The target is the pyridoxal phosphate homeostasis protein from Armatimonadota.

Target sequence: MDKPPVDIRANIENVRERIAKAAERAGRDPSEILLVGATKQVPVERIREAIACGLTDFGENYVQEAIPKIEQIGPGVRWHFIGSLQRNKAKHVVGRFCLVHSVDSLELGAELGRRASAAGLVIPVLVEVNVGGESTKSGVPPEEALELIEKLRSVQGISVSGLMGIPPPTADPEQARPYFRTLKSLFDQLDNECRQYLSMGMSADFEQAIEEGANLVRIGTSIFGPRTR

Starting minibinder sequence: MTQLELYERFKEFLREKGYDPRDYNALIYETIPFTVRVAKYEGIDDYLEIAKKYAKLEYSGKRAEVLLEFGKFVKEKGLENFNKNQ

The two are predicted to dock like this:
């Protein structure tokens, strides 16, 4: 027997309830948490179902995949770029994405700023922190994050708006908490204008991330089901 | 109206109401441009109705209040041209 179809409405309702309970356990207002639906390898029709269920924010990892989706769906939702971004792709991101979570170098920030300024825009960015220290992963080391932010604040055309991080994989989501605390500690050191978004927490660990201070969570499989390709 | 002009008009609104624009970067660079684009695309002349819809999605209650206050200001002052014929 084939699996039943994914029930996106029920999944979004379940995720929102779990967000609310995690926020309440942490003494926070649930409305403080931005839910971003992670849509890599998700067809446009499933994204349209999520829109019909009230989801307004979607995260894409790859420019080539994202552009056709953005064009087909049209205005009315916000697109976040949450994957690793090569400098030569910055031209495709400006004007399409409302927030880039993955800035990890001055050079990338400067290219985004140059493209945004040329387009008459300012693009908000988050600095990605390699909180796990894995040498093969994106993001700056935690000890370099604040210095990078200060350099990026001088770049015209971008607005440094916070941090993003992805802990190493763990079997137990409680094991992600020390990484979330590291990110929260860095976030709390930011000036007000840069202390807007703390983007951390995904399907396996967003409840723990919220309890540790996340205000933006990136949820894929808990909404859209396992990727079927 | 250009996006740079929209940012500055909203920053001026913030200052007039006694807000520090540096606390509102998400509104300035994300929410206001987004809501203006939606109003234009959907042909909605009453920006306050768009502001009410999207205030529910704001990260903090204070930003939701400021978005609503801006929506009321736009309606009261007749500044709807920034969402028409753009």
């Amino acid at each position: 027997m084939d699996k039943p179809p994914v029930d996106i409405r029920a999944n979004i309702e379940n995720v929102r309830e779990r967000i609310a309970k995690a926020a309440e356990r942490a003494g926070r207002d649930p409305s403080e948490i931005l839910l971003v639906g992670a849509t890599k390898q998700v067809p446009v029709e499933r994204i349209r179902e999520a829109i019909a269920c009230g989801l307004t924010d979607f995260g894409e990892n790859y420019v080539q995949e994202a552009i056709p989706k953005i064009e087909q769906i049209g205005p009315g939702v916000r697109w976040h770029f949450i994957g690793s971004l090569q400098r030569n792709k910055a031209k495709h991101v400006v004007g399409r994405f409302c927030l880039v979570h993955s800035v990890d170098s001055l050079e990338l920030g400067a290219e985004l700023g140059r493209r945004a300024s040329a387009a008459g825009l300012v693009i908000p960015v988050l600095v990605e922190v390699n909180v796990g220290g894995e040498s093969t992963k994106s993001g700056v080391p935690p000890e370099e994050a604040l210095e990078l932010i200060e350099k990026l604040r001088s770049v015209q055309g971008i607005s440094v708006s916070g941090l993003m991080g992805i802990p190493p994989p763990t079997a137990d989501p409680e094991q992600a908490r020390p990484y979330f605390r590291t990110l929260k500690s860095l976030f709390d050191q930011l000036d007000n204008e840069c202390r807007q978004y703390l983007s951390m927490g995904m399907s396996a660990d967003f409840e723990q991330a919220i309890e540790e201070g996340a205000n933006l969570v990136r949820i894929g499989t808990s909404i859209f089901g396992p990727r079927t390709r | 109206m250009t996006q740079l002009e929209l940012y500055e008009r909203f920053k001026e609104f913030l200052r007039e109401k006694g807000y520090d624009p540096r606390d509102y970067n998400a509104l300035i660079y994300e929410t206001i441009p987004f809501t203006v684009r939606v109003a234009k695309y959907e042909g909605i002349d009453d920006y306050l109705e768009i502001a009410k819809k999207y205030a529910k999605l704001e990260y903090s209650g204070k930003r939701a209040e400021v978005l609503l206050e801006f929506g009321k200001f736009v309606k009261e002052k007749g500044l709807e041209n920034f969402n028409k014929n753009q």

Every structure and outcome here reflects how a prediction model sees the interface, and none comes from a lab measurement.

The first mutant makes three replacements in the starting binder, which serves as the reference: L4->W, Y7->I and F34->N. Binder L4 rests on target G120, Y7 on target L121 and V122, and F34 on target G76, V77 and R78. Together they tend to worsen predicted binding greatly. The model finds no reliable placement for the binder. Losing two aromatic contacts is a plausible cause, though no single replacement can be blamed.

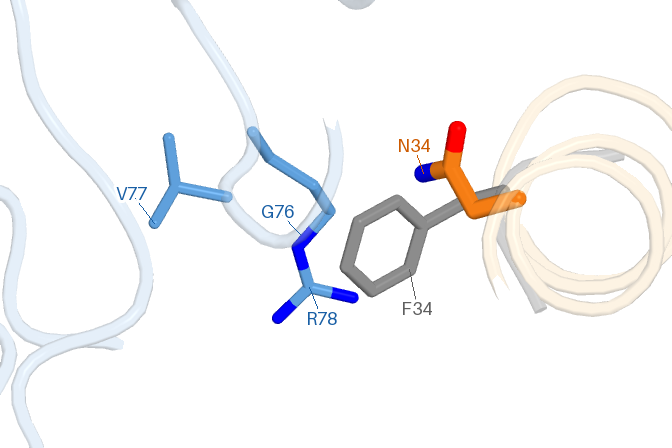
F34->N laid onto the reference pose near target G76, V77 and R78, with the old side chain gray, the new one orange and target residues blue. Here and below, any dashes link polar atoms that lie close in one sampled model; the text counts only contacts that most of the models share.

R22->K, Y59->A and R63->D come together. Binder R22 grazes target N192, E193 and Q196, Y59 leans on target E32, and R63 hydrogen-bonds to target Q196. This mutant is expected to bind far less avidly than the reference. Its docking is uncertain, perhaps because the loop and helix 4 lose their footholds at once.

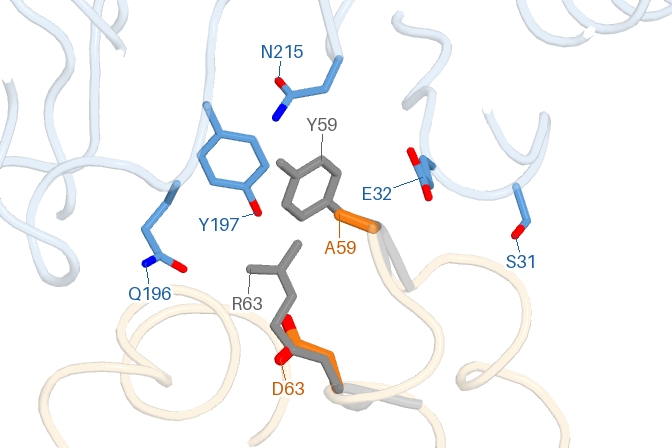
Y59->A and R63->D laid onto the reference pose near target E32 and Q196.

Y7->M changes a helix 1 residue that covers target L121 and V122 and hydrogen-bonds to the latter's backbone. The predicted interface is likely much worse than the reference's. No convincing binding mode remains. Methionine is hydrophobic but has neither ring nor hydroxyl, which suggests that a greasy side chain alone is not enough here.

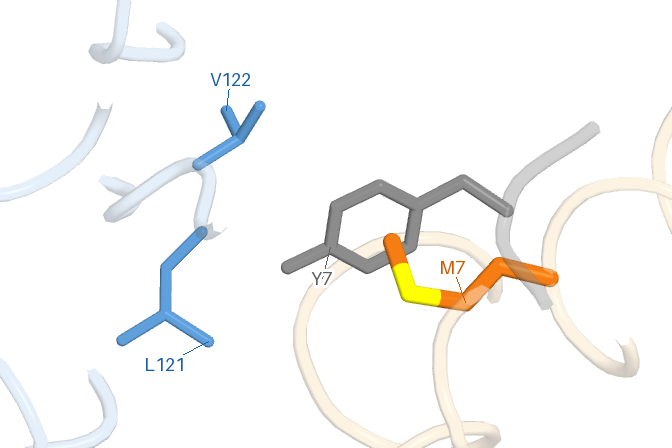
Y7->M overlaid on the reference pose beside target L121 and V122.

Consider Y59->E, at the loop tyrosine that lies against target E32. It tends to weaken modelled binding sharply. The binder cannot be placed with confidence, plausibly because a packing ring gives way to a carboxylate that the target glutamate repels.

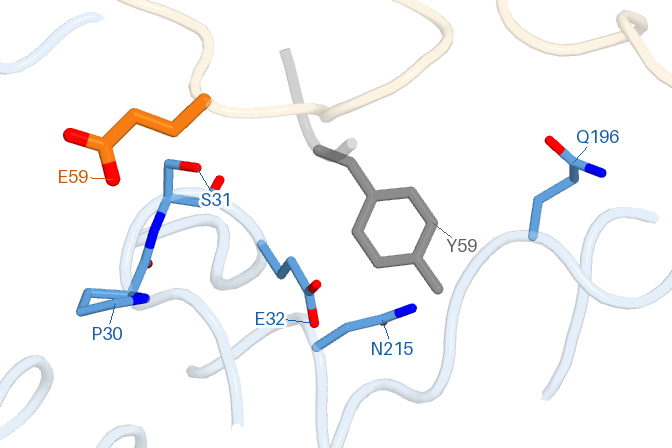
Y59->E overlaid on the reference pose near target S31 and E32.

Y29->Q alters helix 2 where it presses on target V122, P124 and S159. By prediction, the mutant should bind much less avidly than the reference. It has no dependable pose. Polar, flexible glutamine is probably a poor substitute for a flat ring over valine and proline.

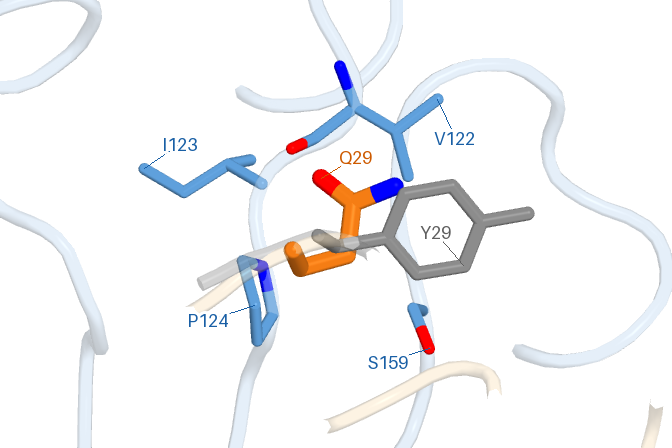
Y29->Q laid onto the reference pose beside target V122, P124 and S159.

Y59->R and S60->N both fall in the loop, where Y59 touches target E32 and S60 has no lasting partner. The computed interface is likely better than the reference's, and this mutant becomes the reference. R59 lies along target E32, I33 and L34, and the backbones of R59 and N60 hydrogen-bond to those of target E32 and S31, respectively. This main-chain pairing may fasten the loop, though neither replacement is tested alone.

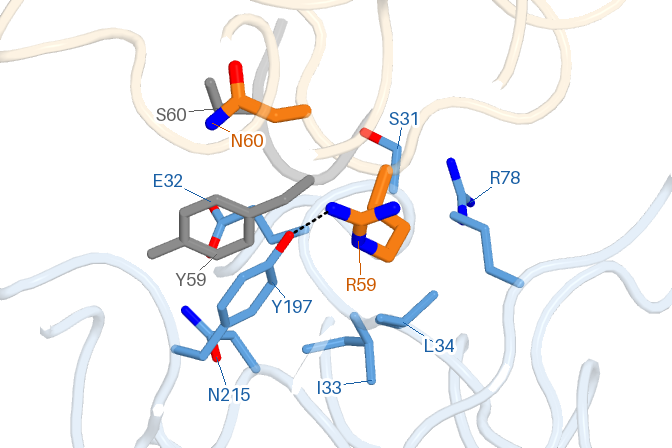
Y59->R and S60->N with target S31, E32, I33 and L34.

Take E30->S with Y41->L in helix 2, where E30 now only brushes target C98 and P124, and Y41 sits on target P75. The pair tends to make predicted binding far worse. S30 skims target R78 and C98, L41 still meets target P75, and binder T31 gains a hydrogen bond to target R78. These modest changes do not explain so large a loss.

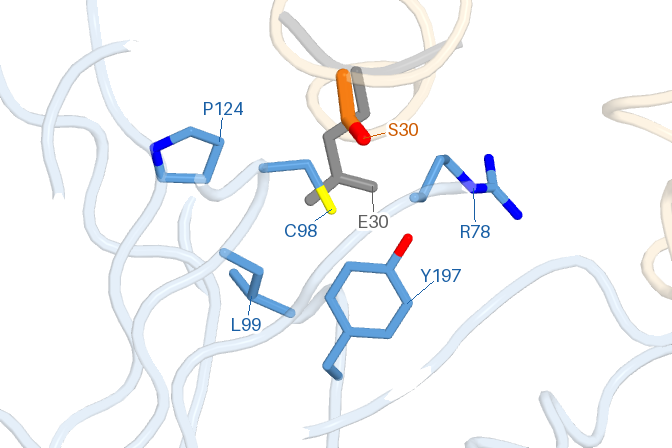
E30->S with target R78, C98 and P124.

R59->M replaces the arginine lying along target E32, I33 and L34. The mutant is predicted to bind more avidly than the reference and takes its place. M59 nestles against target E32, L34, Y197 and N215, although its backbone hydrogen bond is gone and binder A26 leaves target Y197. An uncharged, flexible chain may suit this partly nonpolar patch better.

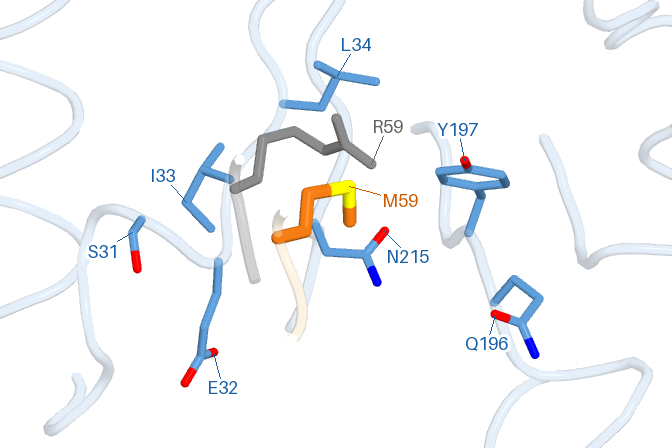
R59->M with target E32, L34, Y197 and N215.

The next mutant combines P33->N, M59->R and G61->R. Binder P33 and G61 make no consistent contact, while M59 occupies the patch around target L34. The modelled interface is likely far better than the reference's, and all three replacements carry forward. The binder shifts, with N33 hydrogen-bonding to the backbone of target V122, and R61 forming a salt bridge to target D29 and hydrogen bonds to target S31. R59 now lies against target R16 despite their like charges. The new polar links and the removal of a helical proline may both help, but their shares cannot be separated.

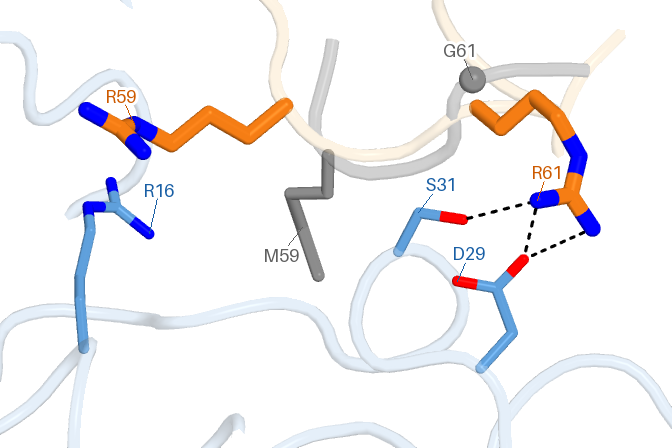
M59->R and G61->R with target R16, D29 and S31, the old binder laid onto the new pose.

Consider Q86->F at the binder's C-terminus, which has no regular contact with the target. It tends to leave predicted binding about the same and is not kept. F86 finds no stable partner either, so the added ring presumably has little to contribute.

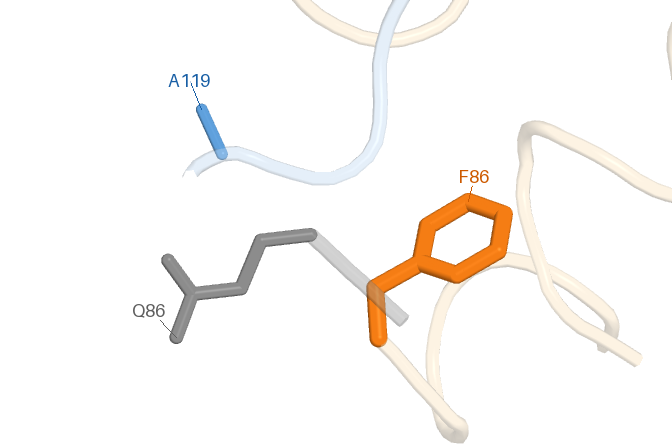
Q86->F with target A119.

F34->Y and R61->K change the ring lying on target G76, V77 and R78 and the arginine holding target D29 and S31. The mutant is expected to bind less avidly than the reference. Y34 merely grazes target P75, K61 stays with target S31 but lacks the salt bridge, and helix 1 loses packing on target G120 and L121. Even conservative replacements appear able to upset this fit, although either could be responsible.

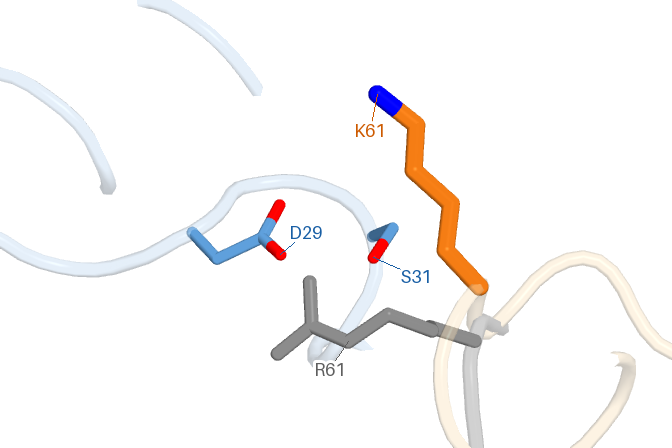
R61->K with target D29 and S31.

F34->Q is joined by N60->S and R63->K. Binder F34 covers target G76 through R78, N60 hydrogen-bonds to the backbone of target S31, and R63 forms a salt bridge to target D57 while touching target L34 and R78. The predicted interface is likely far poorer than the reference's. Q34 hydrogen-bonds to the backbone of target P75 and V77, K63 bonds to target Y197, and S60 hardly reaches target S31. The new bonds apparently cannot make up for the lost ring and salt bridges, including the one from binder E30 to target R78.

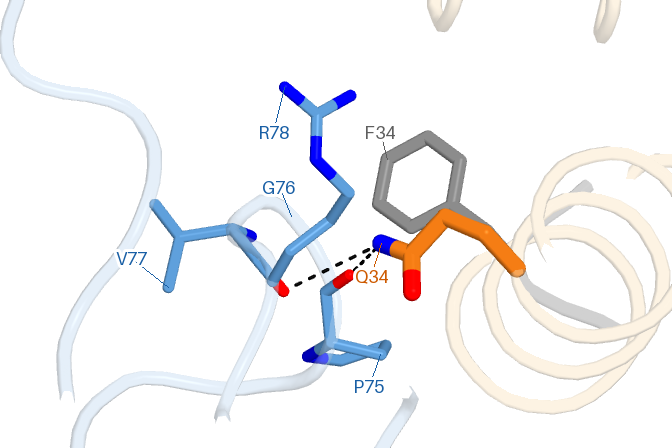
F34->Q with target P75, G76, V77 and R78.

Take L27->Y, R59->F and R63->E, where L27 rests on target Q196, R59 on target R16, and R63 pairs with target D57. The set tends to worsen computed binding severely. Y27 only skims target Q196, F59 stays on target R16, and E63 disengages. Reversing the charge beside the target aspartate is a reasonable suspect, though it is not isolated.

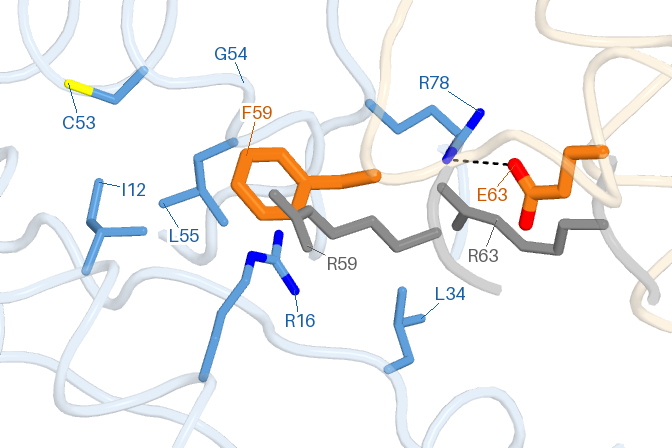
R63->E and R59->F with target R16, L34 and R78.

In the mutant carrying L4->F and Y24->L, the outgoing L4 touches target G120 and L121, and Y24 just reaches target Q196. By prediction it should bind about as the reference does, so the reference stays. F4 spreads onto target S117 and V122 as well, while L24 remains marginal. Extra surface contact here seems to bring little benefit.

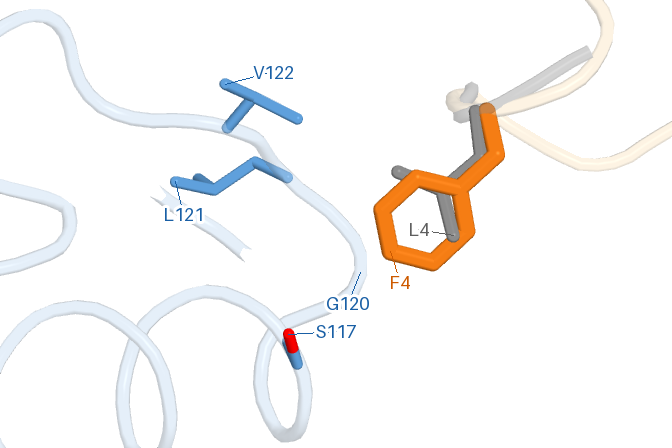
L4->F with target S117, G120, L121 and V122.

L27->Y, Y54->V and L57->M are made together. Binder L27 meets target Q196, Y54 lies on target G76, and L57 brushes target G54 and T56. The modelled interface is likely worse than the reference's. Y27 adds a hydrogen bond to target Q196, V54 keeps its partner, and M57 settles onto target G54 and T56. However, binder L4 leaves target G120 and L121, and binder R22 leaves target E193, so distant losses may outweigh the local gains.

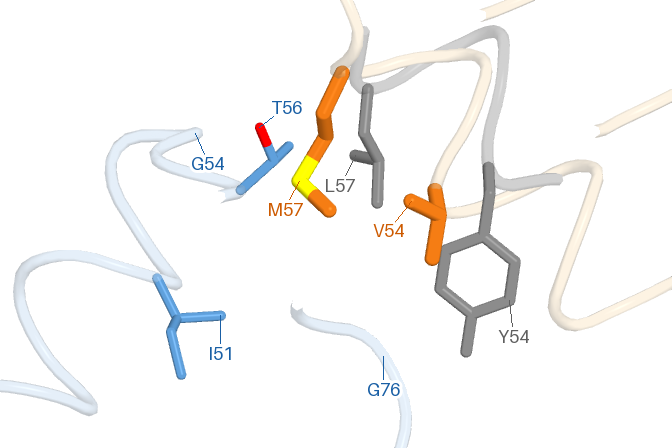
L57->M and Y54->V with target G54, T56 and G76.

Consider L4->A, Y29->F and R61->P. Binder L4 sits on target G120 and L121, Y29 on target V122, P124 and S159, and R61 engages target D29 and S31. The combination tends to worsen predicted binding. F29 keeps the tyrosine's contacts, but A4 loses touch, P61 only grazes target S31, and binder Y7 lets go of target L121 and V122. Alanine's short reach and proline's lack of both charge and backbone NH are the likelier causes.

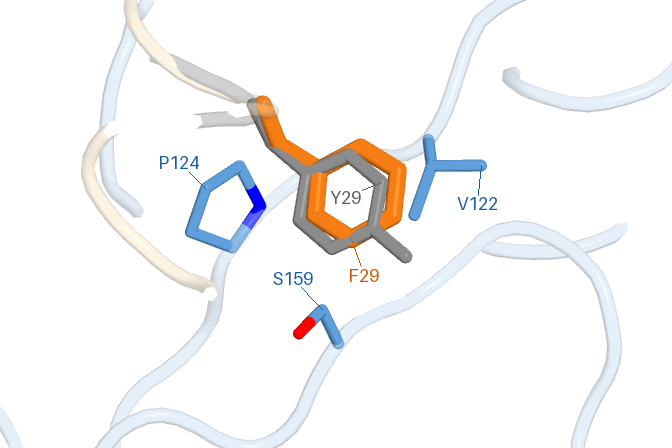
Y29->F with target V122, P124 and S159.

R59->F, on its own, replaces the arginine resting against target R16. The mutant is expected to bind much as the reference does and is not adopted. F59 lies on the same residue, and binder E58 gains a salt bridge to target R78. The like-charge pairing therefore seems to cost little in this pose.

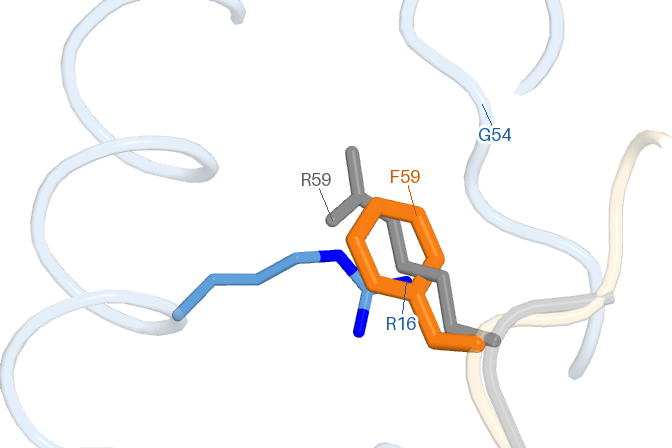
R59->F with target R16 and G54.

Y54->L and E58->D change a ring lying on target G76 and a glutamate that skims target L34 and T56. The computed interface is likely about equal to the reference's, and neither replacement is kept. D58 forms a salt bridge to target R78, while L54 scarcely reaches target G76 and binder R61 drops a hydrogen bond to target S31. The gains and losses may cancel.

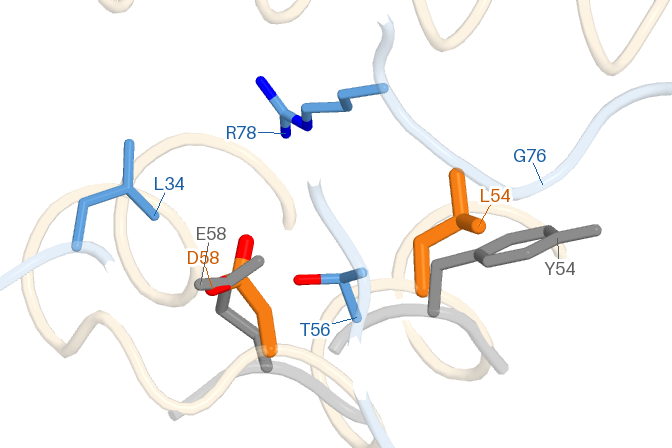
E58->D and Y54->L with target T56, G76 and R78.

The best design overall is the P33->N, M59->R, G61->R mutant. Relative to the start it carries P33->N, Y59->R, S60->N and G61->R, and its predicted interface is confident and far better.

Final binder sequence: MTQLELYERFKEFLREKGYDPRDYNALIYETINFTVRVAKYEGIDDYLEIAKKYAKLERNRKRAEVLLEFGKFVKEKGLENFNKNQ

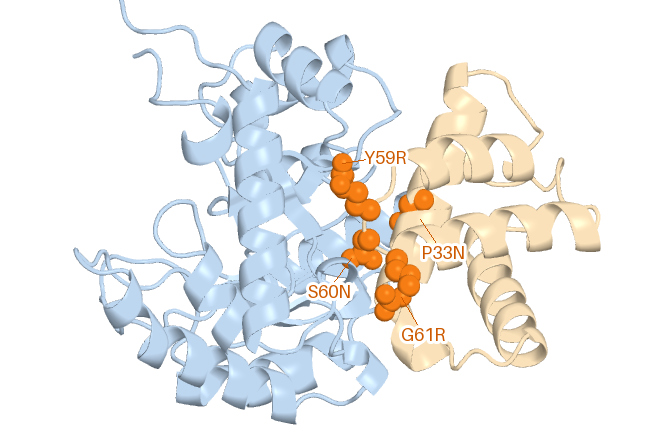
The final complex, with the target pale blue, the binder pale orange and side chains that differ from the start as orange spheres.

Against this target, the predictions favor aromatic anchors backed by well-placed polar links. Binder Y7 covers target L121 and V122 and bonds to the backbone there, while position 29 appears to need a ring over target V122 and P124. Evidence from combined replacements also supports F34 over target G76 through R78, E30 paired with target R78, asparagines at 33 and 60 reaching the target backbone, and arginines at 61 and 63 facing target D29 and D57. In the final pose, binder position 59 accepts arginine or phenylalanine, and extra bulk at 4 or 86 shows no benefit. The predictions argue against methionine at 7, glutamine at 29 and glutamate at 59 and, less directly, against polar replacements at 34, an acid at 63, or changes that lift helix 1 off the target.